# Side-chain replacements in a nanobody against a Bacteroidota luciferase domain-containing protein

Target sequence, possibly a single domain of the protein: MFLFIIKYFGFLKHVPGLPHVFDGLLRLYTLLFNFRLLEAIDEIEAELVTWENVTTSLHKYGGLQFNYNGKELGHIHSNGLLDMPLSRIVKQRLMLQDKRVKDHHSFVNSGWISVYMNSPKDSVLAITLFKTSYQQLRDRDLCLTQKETPC

Starting nanobody (VHH): QVQLVESGGGVVQPGRSLRLSCAASGSILLLDETGWYRQAPGKQRELVASIALMGVFTNYADSVKGRFTISRDNSKNTMYLQMNSLKPEDTAVYYCYARKESIGKPYFGKTYDYWGQGTQVTVSS

Modelled complex:
Amino acid sequence: MFLFIIKYFGFLKHVPGLPHVFDGLLRLYTLLFNFRLLEAIDEIEAELVTWENVTTSLHKYGGLQFNYNGKELGHIHSNGLLDMPLSRIVKQRLMLQDKRVKDHHSFVNSGWISVYMNSPKDSVLAITLFKTSYQQLRDRDLCLTQKETPC
Amino acid sequence: QVQLVESGGGVVQPGRSLRLSCAASGSILLLDETGWYRQAPGKQRELVASIALMGVFTNYADSVKGRFTISRDNSKNTMYLQMNSLKPEDTAVYYCYARKESIGKPYFGKTYDYWGQGTQVTVSS
Repeated sequence: MFLFIIKYFGFLKHVPGLPHVFDGLLRLYTLLFNFRLLEAIDEIEAELVTWENVTTSLHKYGGLQFNYNGKELGHIHSNGLLDMPLSRIVKQRLMLQDKRVKDHHSFVNSGWISVYMNSPKDSVLAITLFKTSYQQLRDRDLCLTQKETPC
Repeated sequence: QVQLVESGGGVVQPGRSLRLSCAASGSILLLDETGWYRQAPGKQRELVASIALMGVFTNYADSVKGRFTISRDNSKNTMYLQMNSLKPEDTAVYYCYARKESIGKPYFGKTYDYWGQGTQVTVSS
């Protein structure tokens, strides 16, 4: 269903408000057929909002986005799709070591990854990936604020 | 709280191989760094090998590069040290090691170090 809609109706993501309606339908579907996944997404949010300088927002194309000092850590759609920006080197090595980590469905030639969460046990991988993204952004911030040269 | 249990130590002849294992009581994905240290009699404990960033980066002491290989199996929460071409100088107690940074509350910003009990490796004729 999700991939079919992206394939044939992906141009509709630019209509204001429509991605949020679509994600609301995904949330309803997940509530009906995989309720424990919604609980897992809520538990991930509860954990990440305790992290210093982390805020949440509505992702531009639907779902829950996490930010560190205004920069995106990653986001989760209501069907359990996790999308996250990482360095290209980290992405490449992670994809070799864990088959659950895939190329992003739209940004294949980038550091973006996708993980399709299916159950609460996938929460450990998700939180660990968010921790990696957080540590990368925090280390970049520390480098920029403590050095006179570019990082 | 993470508990680490080593196994696989023993006595071997020079040039032979051993494989050390370290089983963790919890998910090794949650650990920021895991690895192996060793301590020979009368010497300080030294790093042998480590894995960081979800298994992405490995680090080796110069004395073991090309001979030792660190790896892990996340599904078994187990880390391994393959020791090839062993030398008498490799004789030591080998300790499994882990480090975790707690980012979220209530232990925000605290780093935890965990150590195994150690396993003896002896390389002699």

The site was mostly helical. It included a largely nonpolar patch around target Val90, Leu94, Thr128 and Leu129, a polar stretch of Lys131, Gln135 and Arg138, and an edge running from Val49 to Glu52. The binder's CDR2 covered the patch, CDR1 lay by target Val124 and Lys131, and CDR3 spanned the polar stretch and the edge.

All structures and binding verdicts here were computed, and none had experimental support. Numbering runs sequentially along each chain and follows no antibody scheme. Each variant was built on the baseline, the best design up to that point, and compared with it.

## The CDR3 loop and the CDR1 flank

According to the prediction, G104A with F108L made the binder no better or worse at holding the target. Ala104 rested against target Thr50, which glycine had only grazed, and Leu108 took over the contact with target Glu52. Binder Ile103 gained a backbone hydrogen bond to that glutamate, but the changes brought no net benefit.

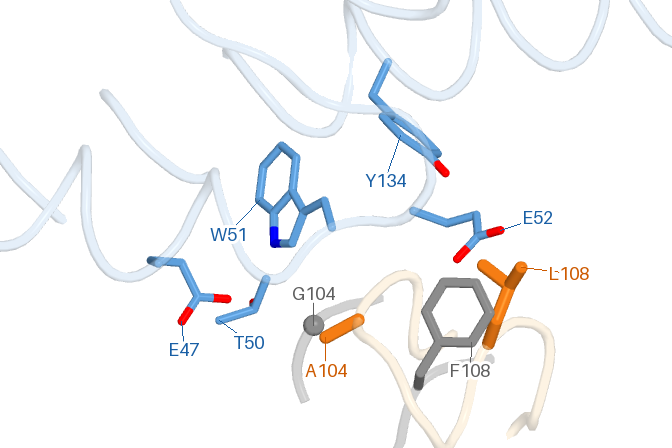
Replacements G104A and F108L near target Thr50, Trp51 and Glu52, with old side chains gray, new ones orange and target residues blue. The close-ups each come from a single predicted structure, whose polar contacts are dashed; some don't hold up in repeat predictions, and the text doesn't count them.

The model suggested that L30I with G104S left affinity higher than before, and the pair entered the baseline. Ser104 lay against target Thr50 and hydrogen-bonded to it, while Ile30 only brushed target Val124, which leucine had contacted firmly. The Ile103 backbone bond appeared again, and binder Leu29 lost its own to target Thr128. The serine hydroxyl was a plausible source of the gain, though neither replacement was tested alone.

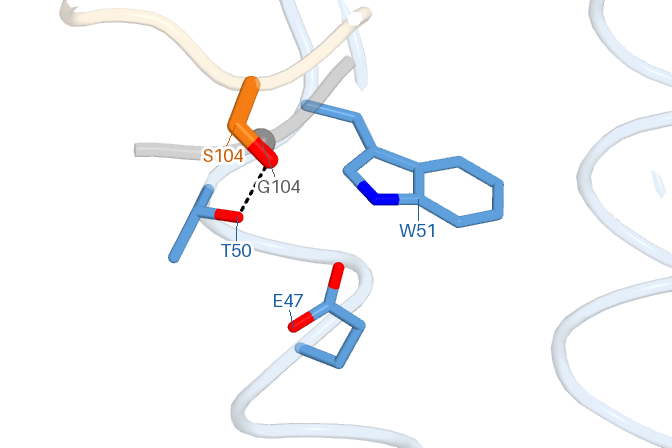
G104S beside target Glu47, Thr50 and Trp51.

The next entry was I103V, and its predicted verdict was an equivalent binder. Valine kept isoleucine's contacts with target Trp51, Lys131 and Tyr134, along with the backbone bond, and binder Phe108 reached target Arg138. The extra carbon seemed dispensable, but the baseline kept Ile103.

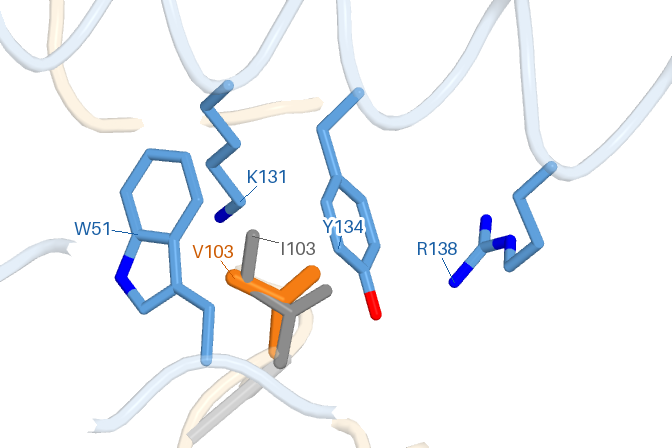
I103V among target Trp51, Lys131 and Tyr134.

## The helical face and its borders

Compared with the baseline, G55D with S104G produced far looser predicted binding. The complex could no longer be placed reliably. Binder Gly55 had made a backbone hydrogen bond to target Gln97, and Ser104 had bonded to target Thr50. Since the starting design had docked with Gly104, suspicion fell on Asp55, which may have crowded a turn suited to glycine.

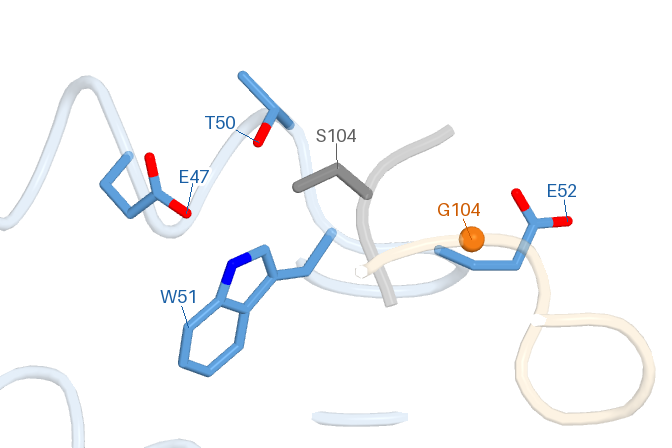
S104G near target Thr50 and Trp51, with the variant overlaid on the earlier pose.

In the prediction, I30V left the binder's hold on the target about the same, and it was not retained. Both side chains merely skimmed target Val124, Thr128 and Lys131, so shortening this one probably gave up little.

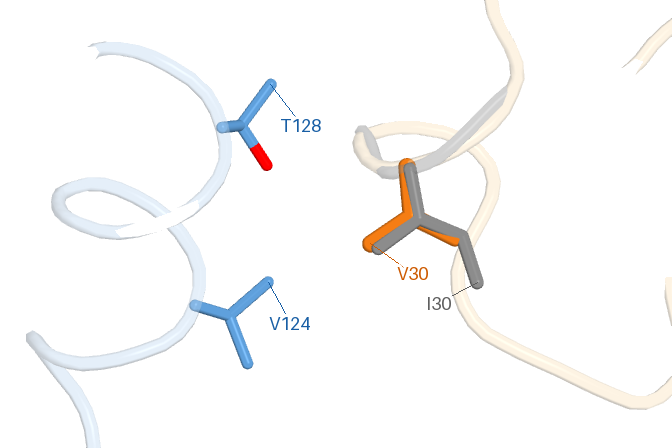
I30V next to target Val124 and Thr128.

The model suggested that L29F with D32N left affinity far lower than before. No dependable pose emerged. Binder Leu29 had rested on target Val124, while Asp32 had formed a salt bridge with target Lys131 and a hydrogen bond to Gln135. Either the added bulk or the lost charge could have been responsible.

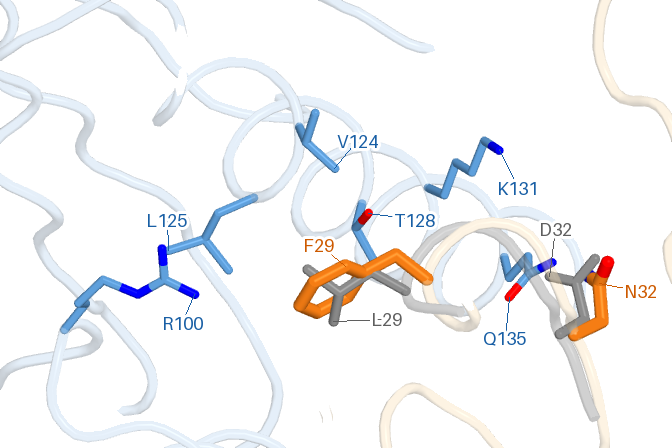
L29F and D32N near target Val124, Thr128, Lys131 and Gln135.

For L53V, the computed verdict was an improved binder, which became the baseline. Valine stayed against target Val90 but gave up leucine's contact with Thr132, and binder Phe57 gained one with target Ile89. The shorter side chain may have let CDR2 settle more comfortably against the helix.

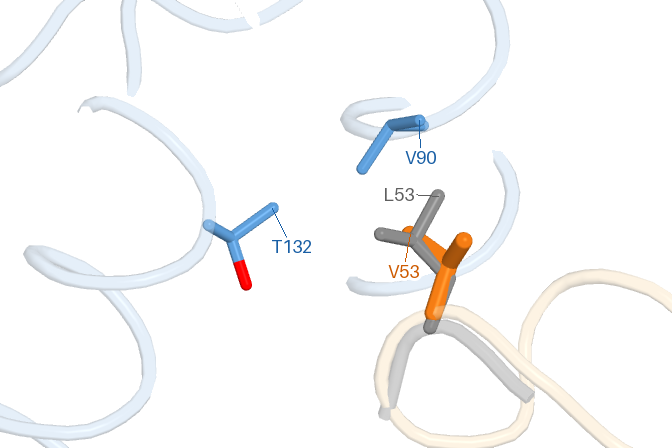
L53V beside target Val90 and Thr132.

L29F with F57L, set against this baseline, produced much weaker predicted binding. The model found no convincing arrangement of the chains. Binder Leu29 had been touching target Val124, Leu125 and Thr128, and the Phe57 ring had covered target Ile89, Val90 and Arg93. A second collapse involving L29F cast suspicion on it, although losing the ring could also have sufficed.

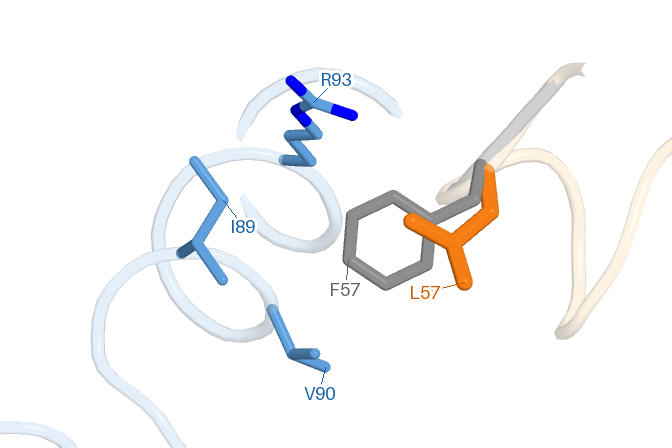
F57L near target Ile89, Val90 and Arg93, with the variant overlaid on the earlier pose.

## The CDR2 patch and the Thr50 edge

According to the prediction, M54V made the binder far worse at holding the target. Methionine had reached among target Leu94, Thr128 and Leu129, whereas the valine variant had no trustworthy pose. A short side chain that branches near the backbone probably could not fill the same space.

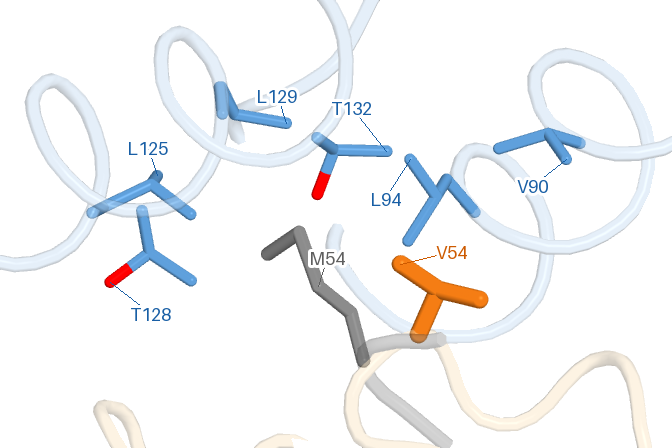
M54V near target Leu94, Thr128 and Leu129, with the variant overlaid on the earlier pose.

The model suggested that M54L with S104G lowered affinity. Leu54 kept target Leu94 and Thr128 but touched Thr132 in place of Leu129. Gly104 lost the hydrogen bond to target Thr50, and the backbone bonds from binder Ile103 and Lys105 to the same edge disappeared. With both regions disturbed, the loss could not be assigned to either replacement.

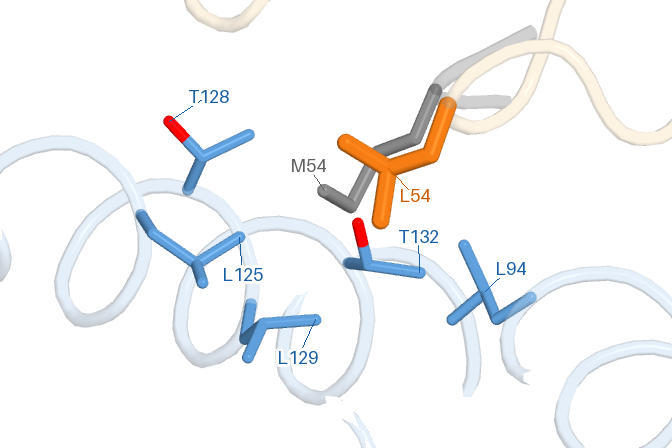
M54L among target Leu94, Thr128, Leu129 and Thr132.

The entry for S104D read as a severely impaired binder in the prediction. Serine had hydrogen-bonded to target Thr50, but with aspartate the binder's position became uncertain. A carboxylate cannot donate a hydrogen bond as a hydroxyl can, and nearby target Glu47 may have repelled it.

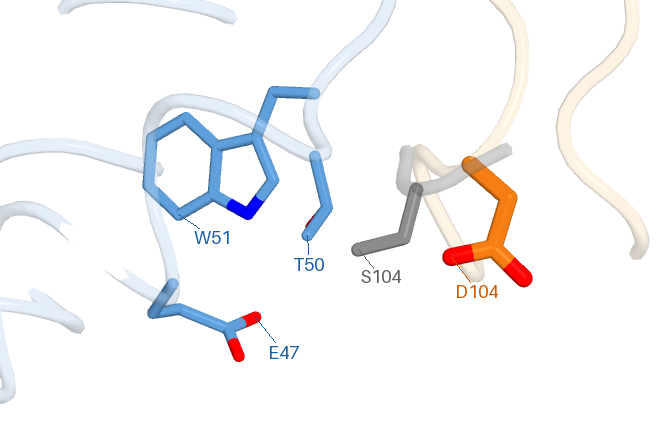
S104D near target Glu47, Thr50 and Trp51, with the variant overlaid on the earlier pose.

Relative to the baseline, D32Q with V56L produced far looser modelled binding. The docking was again unresolved. Gln32 removed the charge that had paired with target Lys131, and Leu56 enlarged a residue fitted against target Val90, Arg93 and Leu94. Both variants that neutralized Asp32 had now fared very poorly, but each carried another replacement.

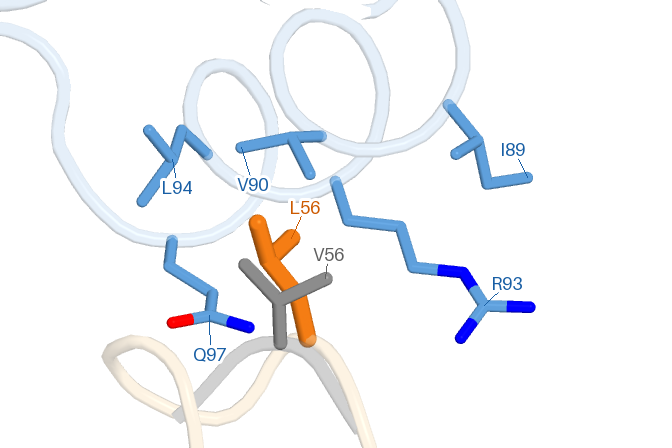
V56L near target Val90, Arg93 and Leu94, with the variant overlaid on the earlier pose.

M54K was predicted to make the binder much worse at holding the target. The pose changed, and Lys54 formed a salt bridge with target Asp139, away from methionine's place among Leu94, Thr128 and Leu129. Burying a charge in that patch was probably too costly. Together with M54V, this suggested a need for both reach and nonpolar character.

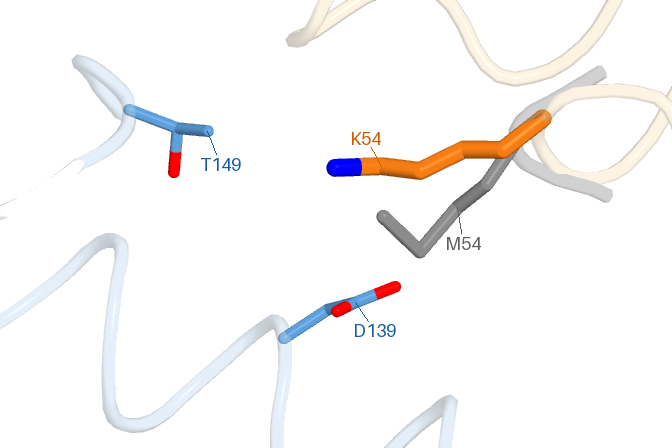
M54K with target Asp139 and Thr149, the old binder overlaid on the variant's pose.

## The Trp51 side and the rim

The model suggested that I103V with P106E raised affinity, and both joined the baseline. Val103 preserved isoleucine's contacts, and neither proline nor glutamate at 106 touched the target steadily. Binder Lys105 gained a hydrogen bond to the backbone of target Val49, while Ser104 lost its bond to Thr50. As I103V had been neutral on an earlier baseline, P106E may have helped indirectly by relaxing the loop, though it was never tested alone.

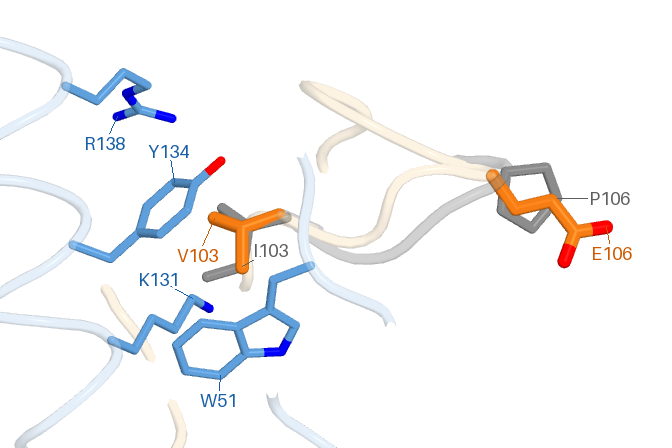
I103V and P106E, shown with target Trp51, Lys131, Tyr134 and Arg138.

For S27Q, the predicted verdict was an equivalent binder, so the baseline stood. Glutamine leaned on target Val124, which serine had scarcely reached, but this apparently peripheral contact added nothing evident.

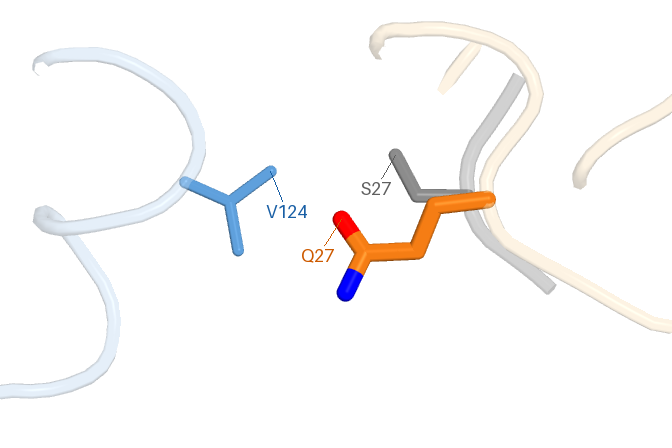
S27Q beside target Val124.

Compared with the baseline, V103F produced far looser predicted binding. The ring kept valine's contacts and added target Gln135. However, binder Glu101 lost its hydrogen bonds to target Lys131 and Gln135, and binder Val53 left target Val90. A space that accepted valine or isoleucine seemed too small for phenylalanine without displacing other contacts.

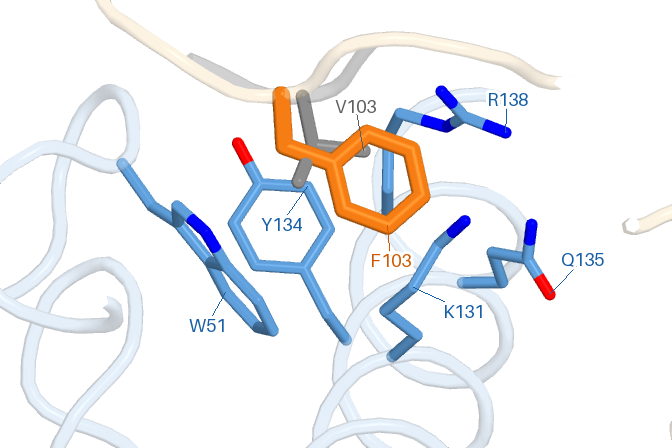
V103F among target Trp51, Lys131, Tyr134 and Gln135.

According to the prediction, V56E weakened the binder's hold. Glu56 kept the backbone bond to target Arg93 but formed no salt bridge with it, and traded valine's fit against Val90, Arg93 and Leu94 for contact with Gln97. Binder Val53 and Gly55 gained backbone hydrogen bonds, while Val53 lost target Val90 and binder Leu29 lost target Thr128. The polar gains apparently did not repay the lost packing.

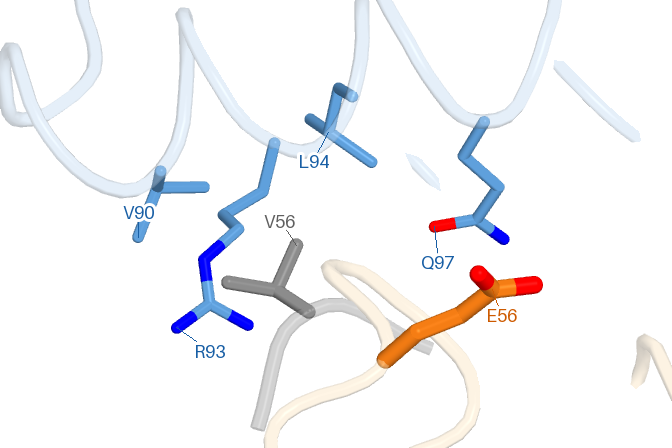
V56E near target Val90, Arg93, Leu94 and Gln97.

The model suggested that L29R left affinity lower than before. Leucine had nestled against target Leu125 and Thr128. Arginine shifted to Val124, made a backbone bond to Thr128 and formed a salt bridge with target Asp98, but also approached the like charge of target Arg100. That repulsion, and binder Val56 losing contact with target Val90, may have outweighed the bridge.

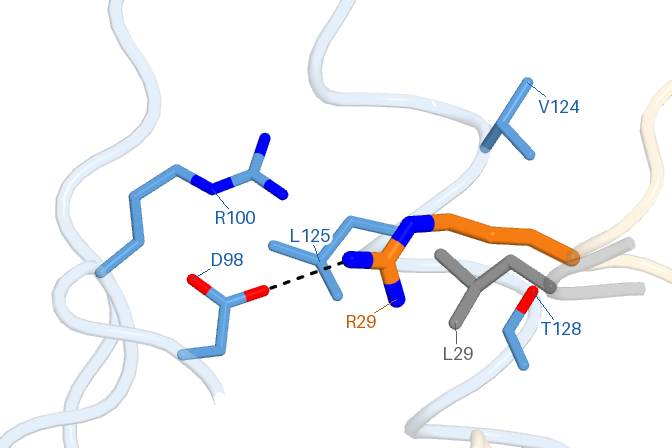
L29R among target Asp98, Arg100, Val124 and Thr128.

## The whole interface

The best design carried L30I, L53V, I103V, G104S and P106E. Its interface was modelled with confidence, and its predicted binding was far better than at the start.

Final sequence: QVQLVESGGGVVQPGRSLRLSCAASGSILILDETGWYRQAPGKQRELVASIAVMGVFTNYADSVKGRFTISRDNSKNTMYLQMNSLKPEDTAVYYCYARKESVSKEYFGKTYDYWGQGTQVTVSS

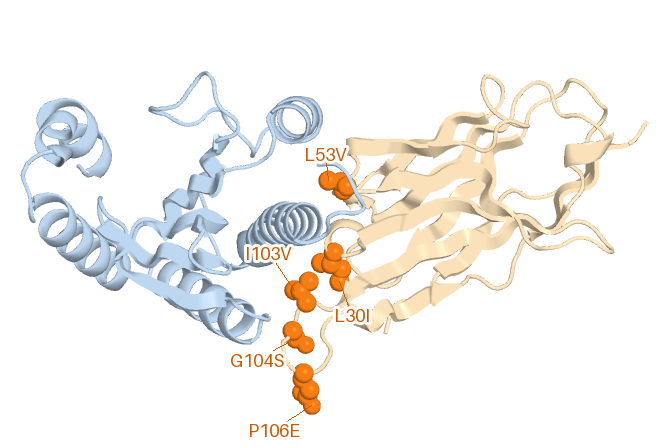
The final complex, with the target pale blue, the binder pale orange and the side chains that differ from the start as orange spheres.

The predictions favored a closely fitted, nonpolar CDR2. They preferred a long, uncharged methionine at binder position 54, against target Leu94, Thr128 and Leu129, and compact valines at 53 and 56, against target Val90. Gly55 and Phe57 also looked worth keeping, though they were changed only in paired variants.

In CDR1, the predictions favored Leu29 against target Leu125 and Thr128 and, less certainly, a negative charge at 32 opposite target Lys131. In CDR3, the best design used Glu101 to engage target Lys131, Gln135 and Arg138, a small branched residue at 103 beside target Trp51 and Tyr134, and a small neutral one at 104. Binder Lys105 and Phe108 lined the edge around target Thr50 and Glu52, with Glu106 making no steady contact.

The predictions disfavored shortening or charging position 54, acids at 56 or 104, phenylalanine at 103 and arginine at 29, and possibly also Phe29 and Asp55. Positions 27 and 30 tolerated modest changes, and added contacts did not help when they came at the expense of the existing fit.